Student: The target is the bacterial flagellar protein FlgN: MPDSPTLLDLFAEDIGHANQLLQLVDEEFQALERRELPVLQQLLGAKQPLMQQLERNGRARAEILREAGVSLDREGLARYARERADGAELLARGDELGELLERCQQANLRNGRIIRANQASTGSLLNILRGQDAPSLYDSRGGTASSSRQRPLSQA

The starting minibinder is: SKKEEVESYKKLLKAIKENTLVSDELYDKYEERINNVDPEDPEAAKAVVIDFLEDLLEEPGELLEERLGYFEN

Here is the predicted structure of the unmutated complex.
């Protein structure tokens, strides 16, 4: 019986972890839209262990590939798989995990944009109350440079 | 009047709570503070709202965690 996980085992675990993470990040999006802070705090607690497991298993995969003398990317995986009976399955699982992680990254970036927009609105109101200059929001991204709002963020 | 200005800052504090990501614990702290402000002192009420916003910018550190780069490979 092997005492340590195989590369295929590590992929299988992380496909499961990445699917769970994607679900949590999508639930976070809904909670952000609904401003449900207790739900957001619960989701943060659930996401952190999954991210830690993904990082740990990623390091374990990298060590397997490094010991085999191949690069730590898809080309290296393909070389590792070339002479193995399970090589086609290894490549399929690696591609599946890569797609899932990309989806997780995009969903996480979407959520991060909402949080940063909230933070920017808070900072703008703070500047107004302190009597600092009208915001010089020339354009944080270059494409959204309309700053002629006549009213604060909310009517108080 | 000064009383009306103080009430406007109390309404603003509540409006911020209703339109931002804020914990009940943080809001309750500042609600208590602004309710204890001299009702004829709008500068003190304004200072409470300013302090609330400063703390609000710092509170969501864990909620603002960015994981860019963790999923690149």
């Amino acid at each position: 019986m092997p005492d340590s996980p195989t590369l295929l085992d590590l992929f299988a675990e992380d496909i499961g972890h990445a699917n769970q993470l994607l679900q949590l990040v999508d639930e976070e999006f809904q909670a952000l839209e609904r401003r449900e802070l207790p739900v957001l705090q619960q989701l943060l607690g659930a996401k952190q262990p999954l991210m830690q497991q993904l990082e740990r298993n990623g390091r374990a995969r990298a060590e397997i590939l490094r010991e085999a003398g191949v690069s730590l990317d898809r080309e290296g995986l393909a070389r590792y798989a070339r002479e193995r009976a399970d090589g086609a399955e290894l490549l399929a699982r690696g591609d599946e995990l890569g797609e899932l992680l990309e989806r997780c990254q995009q969903a996480n970036l979407r959520n991060g944009r909402i949080i940063r927009a909230n933070q920017a609105s808070t900072g703008s109101l703070l500047n107004i109350l302190r009597g600092q200059d009208a915001p010089s929001l020339y354009d944080s991204r270059g494409g959204t440079a309309s700053s002629s709002r006549q009213r604060p963020l909310s009517q108080a | 009047s000064k009383k009306e200005e103080v009430e406007s800052y109390k309404k603003l504090l509540k409006a911020i709570k209703e339109n931002t990501l804020v914990s009940d614990e943080l809001y309750d702290k500042y609600e208590e503070r602004i309710n204890n402000v001299d009702p004829e002192d709008p500068e003190a009420a304004k200072a409470v709202v300013i302090d609330f916003l400063e703390d609000l910018l710092e509170e969501p550190g864990e909620l603002l965690e960015e994981r860019l780069g963790y999923f690149e490979n």

Tutor: All structures and outcomes here are computed, so any gain or loss in binding is a prediction rather than a measurement.

Student: What happens with Leu53 to Tyr and Glu62 to Val, in the binder's third helix?

Tutor: The pair is predicted to be severely damaging. Leu53 originally rests against the target's Thr122, Leu125 and Leu126, while Glu62 only grazes its Leu44. The variant has no reliable placement. Tyrosine may be too bulky for that patch, but neither change is isolated.

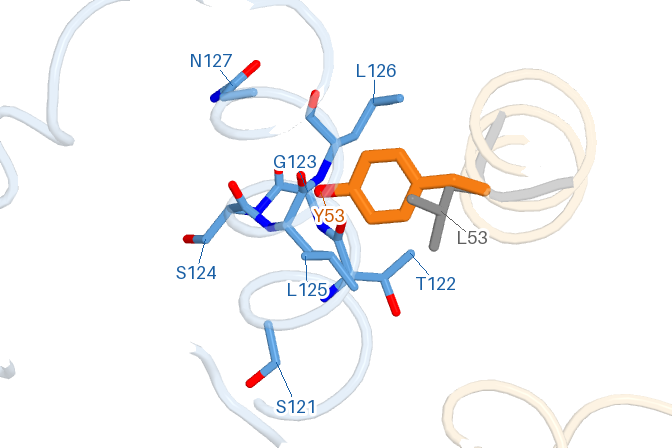
Leu53 to Tyr, overlaid on the earlier pose near target Thr122, Leu125 and Leu126, with the old side chain gray, the new orange and target residues blue. In every panel, a dashed line is a polar contact in that particular model; a bond that most other predictions lack is treated as absent in the text.

Student: And Leu68 to Tyr, further along that helix?

Tutor: It is predicted to be tolerated, with no clear gain. A faint contact with target Leu109 becomes one with Asn108, so the ring finds little to grip. The pose shifts, and binder Arg67 loses its packing on target Met51. The starting design remains the incumbent.

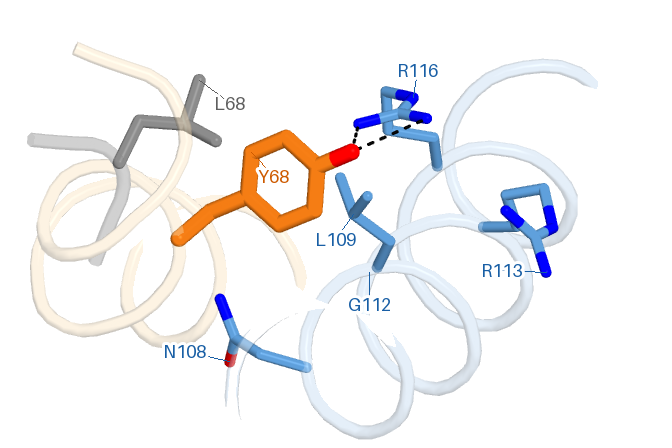
Leu68 to Tyr near target Asn108 and Leu109, with the old binder overlaid on the new pose.

Student: What about Glu62 to Leu with Leu64 to Tyr?

Tutor: These are predicted to be advantageous, and both carry forward. Leu62 packs against target Ile115 and Gln119, where glutamate made little contact. Position 64 moves from target Ile115 to Gly112, whose lack of a side chain may leave room for a ring. The pose shifts, and binder Leu21 gains a backbone hydrogen bond to target Asn118. Neither change earns the credit alone.

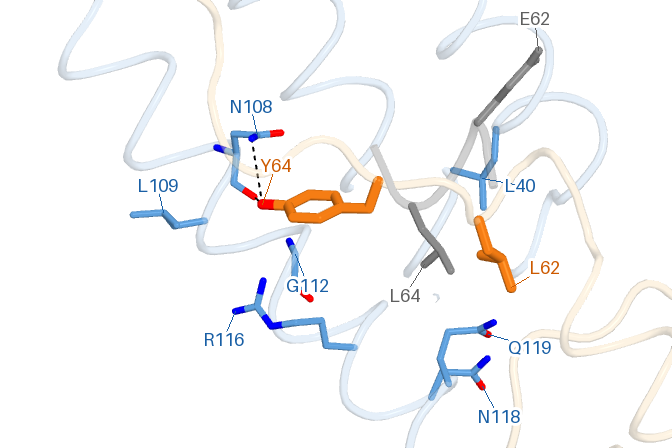
Glu62 to Leu and Leu64 to Tyr, with target Gly112, Arg116 and Gln119.

Student: How does Arg67 to Val fare, in the same helix?

Tutor: The change is predicted to be neutral, so the incumbent stays. Arginine only brushes target Met51 and Gln105; valine packs on the target's Leu21, Gln105 and Asn108. Binder Leu68 loses its hold on target Met51, perhaps offsetting that gain.

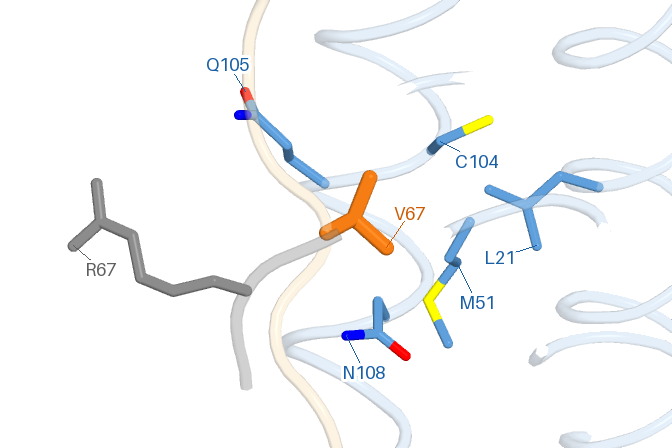
Arg67 to Val beside target Leu21, Gln105 and Asn108.

Student: Take Lys17 to Ile in the first helix, with Leu21 to Asn in the following loop.

Tutor: This design is predicted to be highly damaging, and no dependable pose emerges. Lys17 hardly reaches target Arg35, but binder Leu21 sits against target Leu32 and Asn118. Losing that hydrophobic contact to a polar amide is the likelier cause, though unproven.

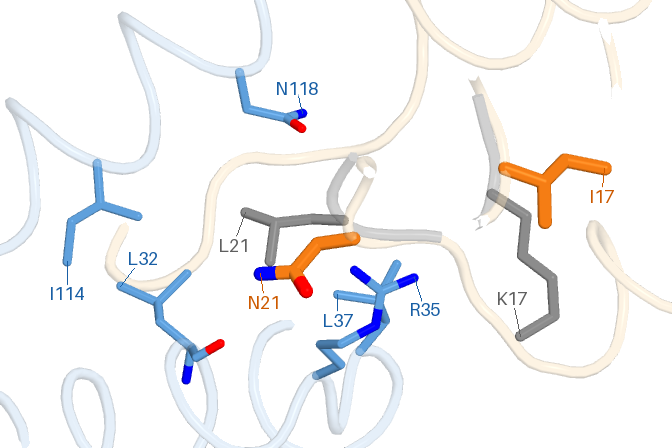
Lys17 to Ile and Leu21 to Asn, overlaid on the earlier pose near target Leu32, Arg35 and Asn118.

Student: What of Val22 to Trp in that loop, plus Tyr64 to Phe?

Tutor: Together they are predicted to be damaging. Tryptophan packs on target Leu37 and Leu40, where valine just skims Leu37. However, Phe64 leaves target Gly112 and only brushes Asn108, while binder Leu56 and Leu57 lose contacts with target Thr122 and Gln119, respectively. The local gain apparently fails to cover those losses.

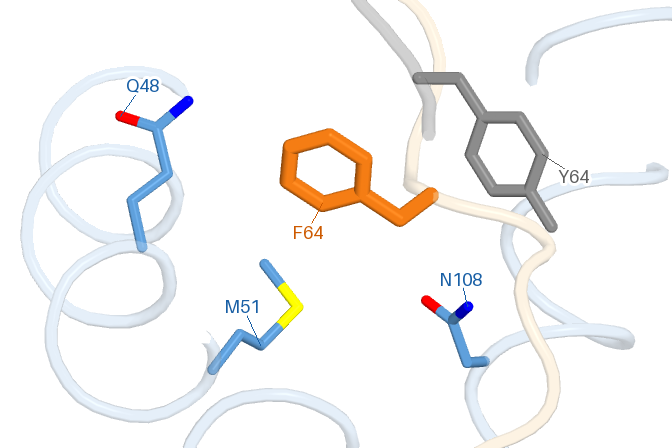
Tyr64 to Phe near target Gln48, Met51 and Asn108, with the old binder overlaid on the new pose.

Student: And Glu43 to Trp, early in the third helix?

Tutor: That is predicted to be tolerated, without displacing the incumbent. Neither side chain makes steady contact with the target, which probably explains the indifference.

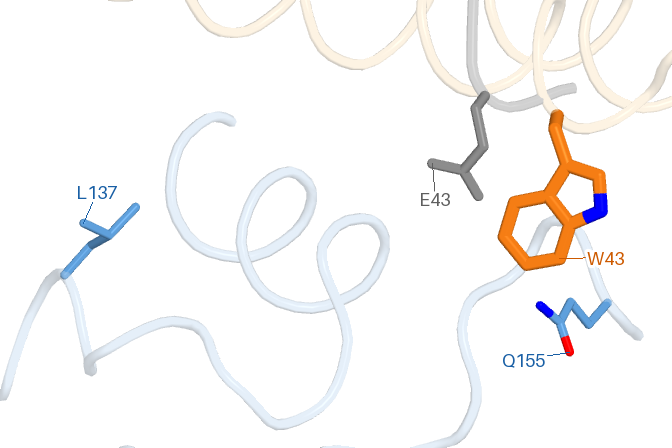
Glu43 to Trp, with target Leu137 and Gln155.

Student: Suppose the third helix takes Leu62 to Phe and Glu66 to Ile.

Tutor: The combination is predicted to be damaging. Phe62 keeps target Ile115 and trades Gln119 for Leu37 and Leu40. Ile66 packs on target Met51 and Asn108, where glutamate only grazes the latter. Binder Leu57 loses its backbone hydrogen bond to target Gln119, but the contacts do not clearly explain the decline.

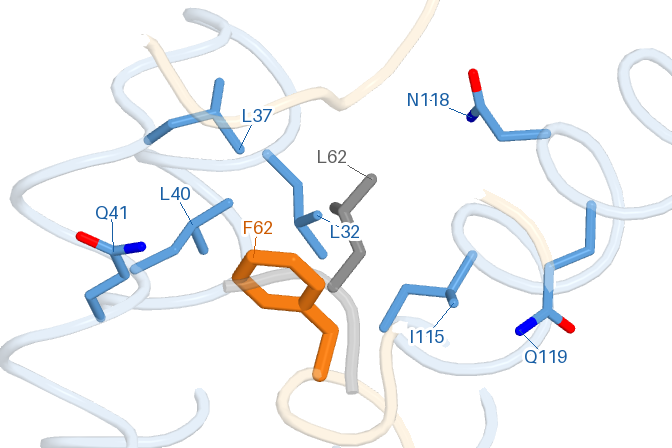
Leu62 to Phe among target Leu37, Leu40, Ile115 and Gln119.

Student: What about Leu57 to Gly, Leu62 to Glu and Arg67 to Tyr?

Tutor: These are predicted to be very damaging, leaving no trustworthy pose. Glycine removes a side chain that lies against target Gln119, Thr122 and Gly123, and can destabilize helices. Glutamate replaces the leucine on target Ile115, while tyrosine replaces a scarcely engaged arginine. Lost hydrophobic packing plausibly contributes.

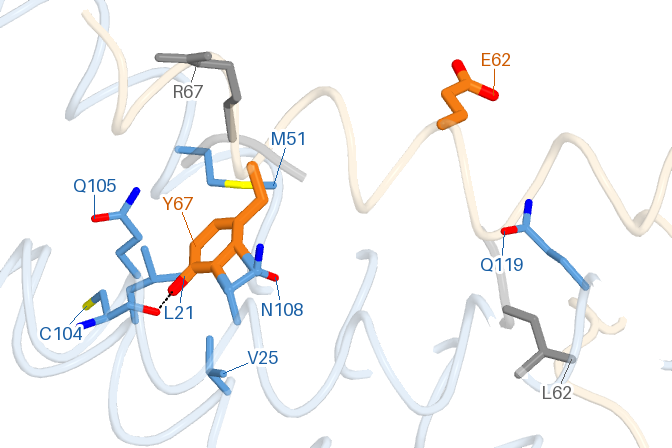
Leu62 to Glu and Arg67 to Tyr, with target Met51, Gln105, Asn108 and Gln119.

Student: How about Thr20 to Leu, in the loop after the first helix?

Tutor: Leucine is predicted to be advantageous and joins the incumbent. Thr20 makes a backbone hydrogen bond to target Arg35; Leu20 instead packs on target Asn118 and Thr122, and neighboring binder Leu21 gains packing on that arginine. The longer nonpolar side chain probably covers the target helix better, since even polar residues offer carbon surfaces.

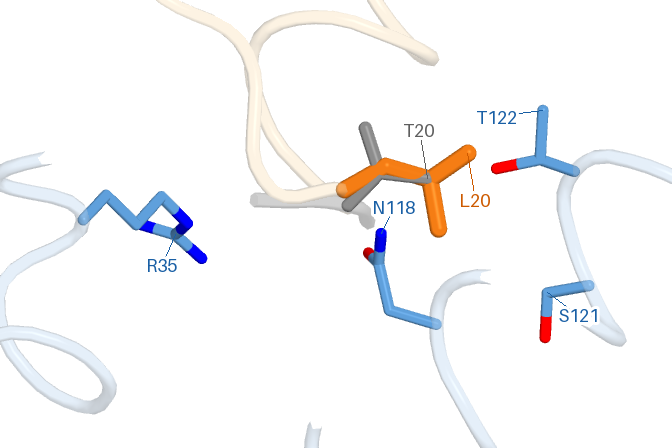
Thr20 to Leu near target Arg35, Asn118 and Thr122.

Student: And Pro60 to Leu in the third helix, with Phe71 to Leu in the tail?

Tutor: This pair is predicted to be advantageous, making a new incumbent. Proline has no steady contact, whereas Leu60 lies against target Asn118 and Gln119 and may suit a helix better. Position 71 exchanges target Leu101, Cys104 and Gln105 for Asn108. As the pose shifts, binder Leu63 gains target Leu40 and Ile115, and Leu20 moves from target Thr122 to Ser121. The changes' separate contributions are unknown.

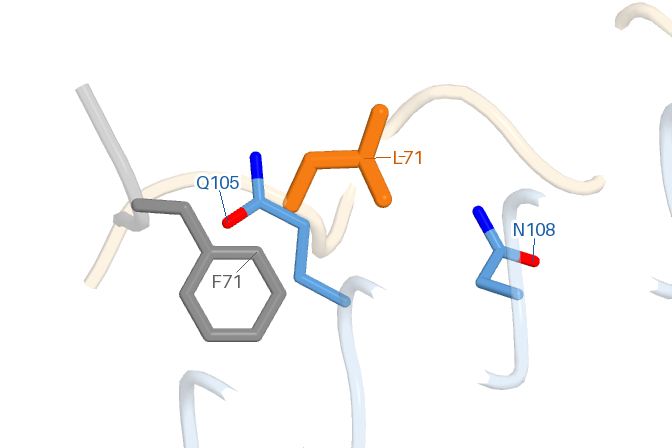
Phe71 to Leu near target Gln105 and Asn108, with the old binder overlaid on the new pose.

Student: What does Leu71 to Ile do?

Tutor: It is predicted to be neutral, so leucine stays. Packing moves from target Asn108 to Met51 and Cys104, suggesting that either aliphatic shape fits this area.

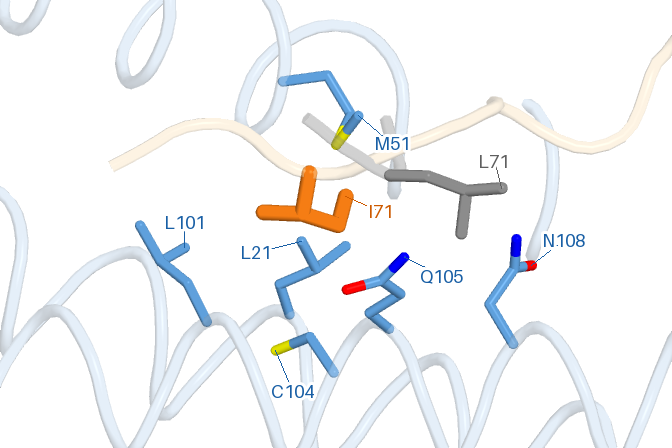
Leu71 to Ile beside target Met51, Cys104 and Asn108.

Student: And Val49 to Ile, in the third helix?

Tutor: Isoleucine is predicted to be tolerated, but is not kept. Both residues rest on target Leu129, and the extra carbon finds no new partner.

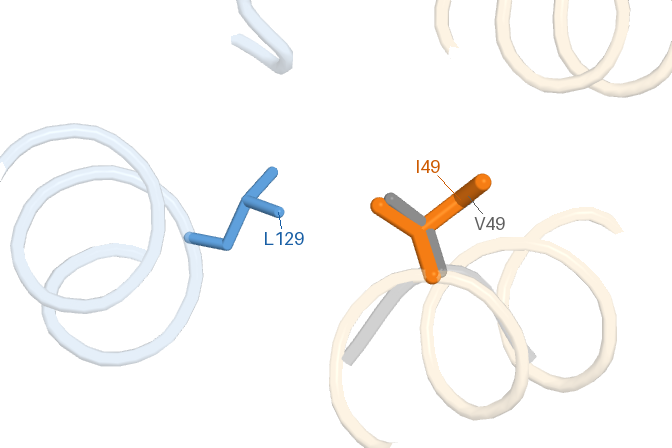
Val49 to Ile beside target Leu129.

Student: Consider Glu54 to Asp in that helix, with Tyr70 to Trp and Glu72 to Met in the tail.

Tutor: Overall these are predicted to be neutral, and the incumbent holds. The shorter Asp54 keeps the salt bridge to target Arg130 but loses packing on Leu126. Trp70 spreads beyond target Met51 onto its Leu21, Val25, Cys104 and Asn108. Met72 turns a faint contact with target Gln105 into a backbone hydrogen bond. The contacts leave unclear why this broader coverage brings no benefit.

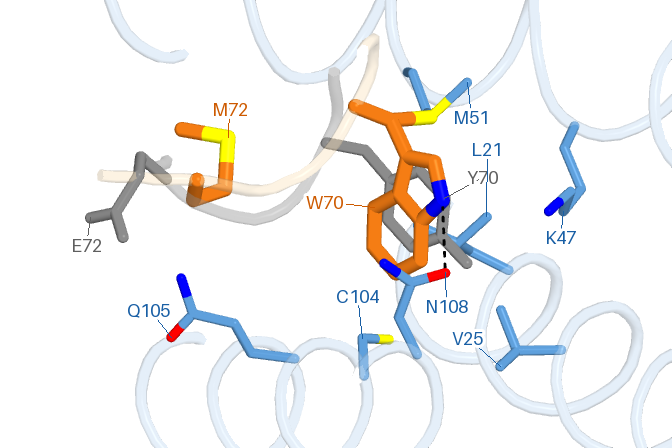
Tyr70 to Trp and Glu72 to Met, with target Val25, Met51, Gln105 and Asn108.

Student: What about Lys46 to Arg, Gly61 to Lys and Arg67 to Val, all in the third helix?

Tutor: The set is predicted to be advantageous and carries forward. Arg46 keeps lysine's salt bridge to target Asp133, adding packing on Gln132 and a hydrogen bond to the Leu129 backbone. Position 61 only grazes target Gln119 either way, though lysine favors helices more. Val67 retains target Ile115 and gives up a salt bridge to Glu28, but removes a positive charge near Lys47. Valine alone is neutral in the earlier pose, and its share here is unresolved.

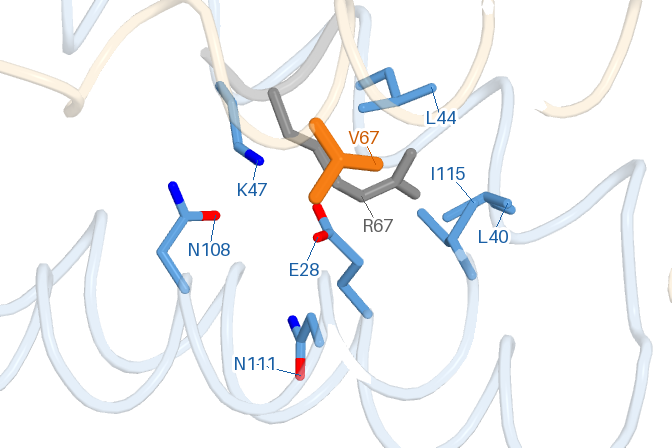
Arg67 to Val among target Glu28, Lys47, Asn108 and Ile115.

Student: And Glu5 to His in the first helix, with Leu63 to Lys in the third?

Tutor: That design is predicted to be damaging. Position 5 has no steady target contact before or after. Leu63 packs on target Leu40 and Ile115, whereas lysine only skims Gln41 and Ile115. A charge probably suits this hydrophobic patch poorly.

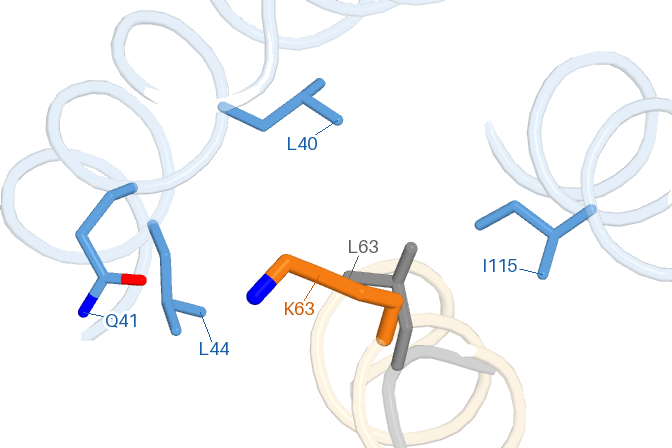
Leu63 to Lys near target Leu40, Gln41 and Ile115.

Student: What comes of Ile50 to Met and Leu60 to Lys, in the third helix?

Tutor: They are predicted to be strongly damaging. Met50 extends from target Leu129 to Leu126 and Arg130. Lys60 keeps target Gln119 but loses Asn118, and binder Leu20 comes off target Ser121. Introducing charge there may be responsible, although methionine cannot be cleared.

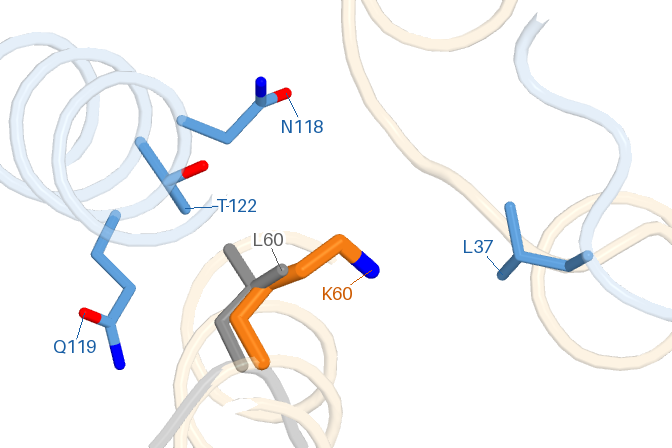
Leu60 to Lys near target Leu37, Asn118, Gln119 and Thr122.

Student: Which design is best overall?

Tutor: The incumbent with Leu20, Arg46, Leu60, Lys61, Leu62, Tyr64, Val67 and Leu71 is predicted to bind far better than the start: SKKEEVESYKKLLKAIKENLLVSDELYDKYEERINNVDPEDPEAARAVVIDFLEDLLEELKLLYEEVLGYLEN

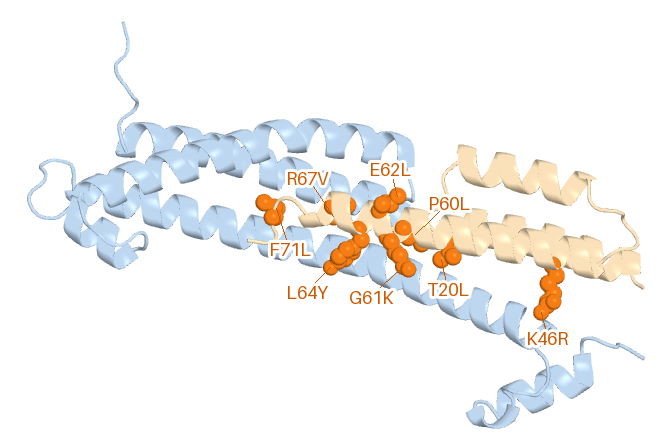
The final complex, with the target pale blue, the binder pale orange and side chains differing from the start as orange spheres.

Student: So what does FlgN want from a binder?

Tutor: The predictions favor a hydrophobic stripe along the target helix from Asn108 to Leu129. Binder Leu12, Ile16, Val49, Ile50 and Leu53 cover the target's Leu125 to Leu129 region. Binder leucines at 20, 21, 56, 57 and 60 gather around target Asn118 to Thr122, while Leu63 and Val67 meet target Ile115, and Tyr64 lies over target Gly112. Charges fit at one end, with binder Arg46 pairing with target Asp133 and binder Glu54 with target Arg130.

Designs with polar or charged residues at binder positions 21, 60 or 63, glycine at 57 or tyrosine at 53 all fare worse, though each carries other changes. The predictions therefore favor keeping those positions leucine, and give little reason to add large rings merely to gain contact.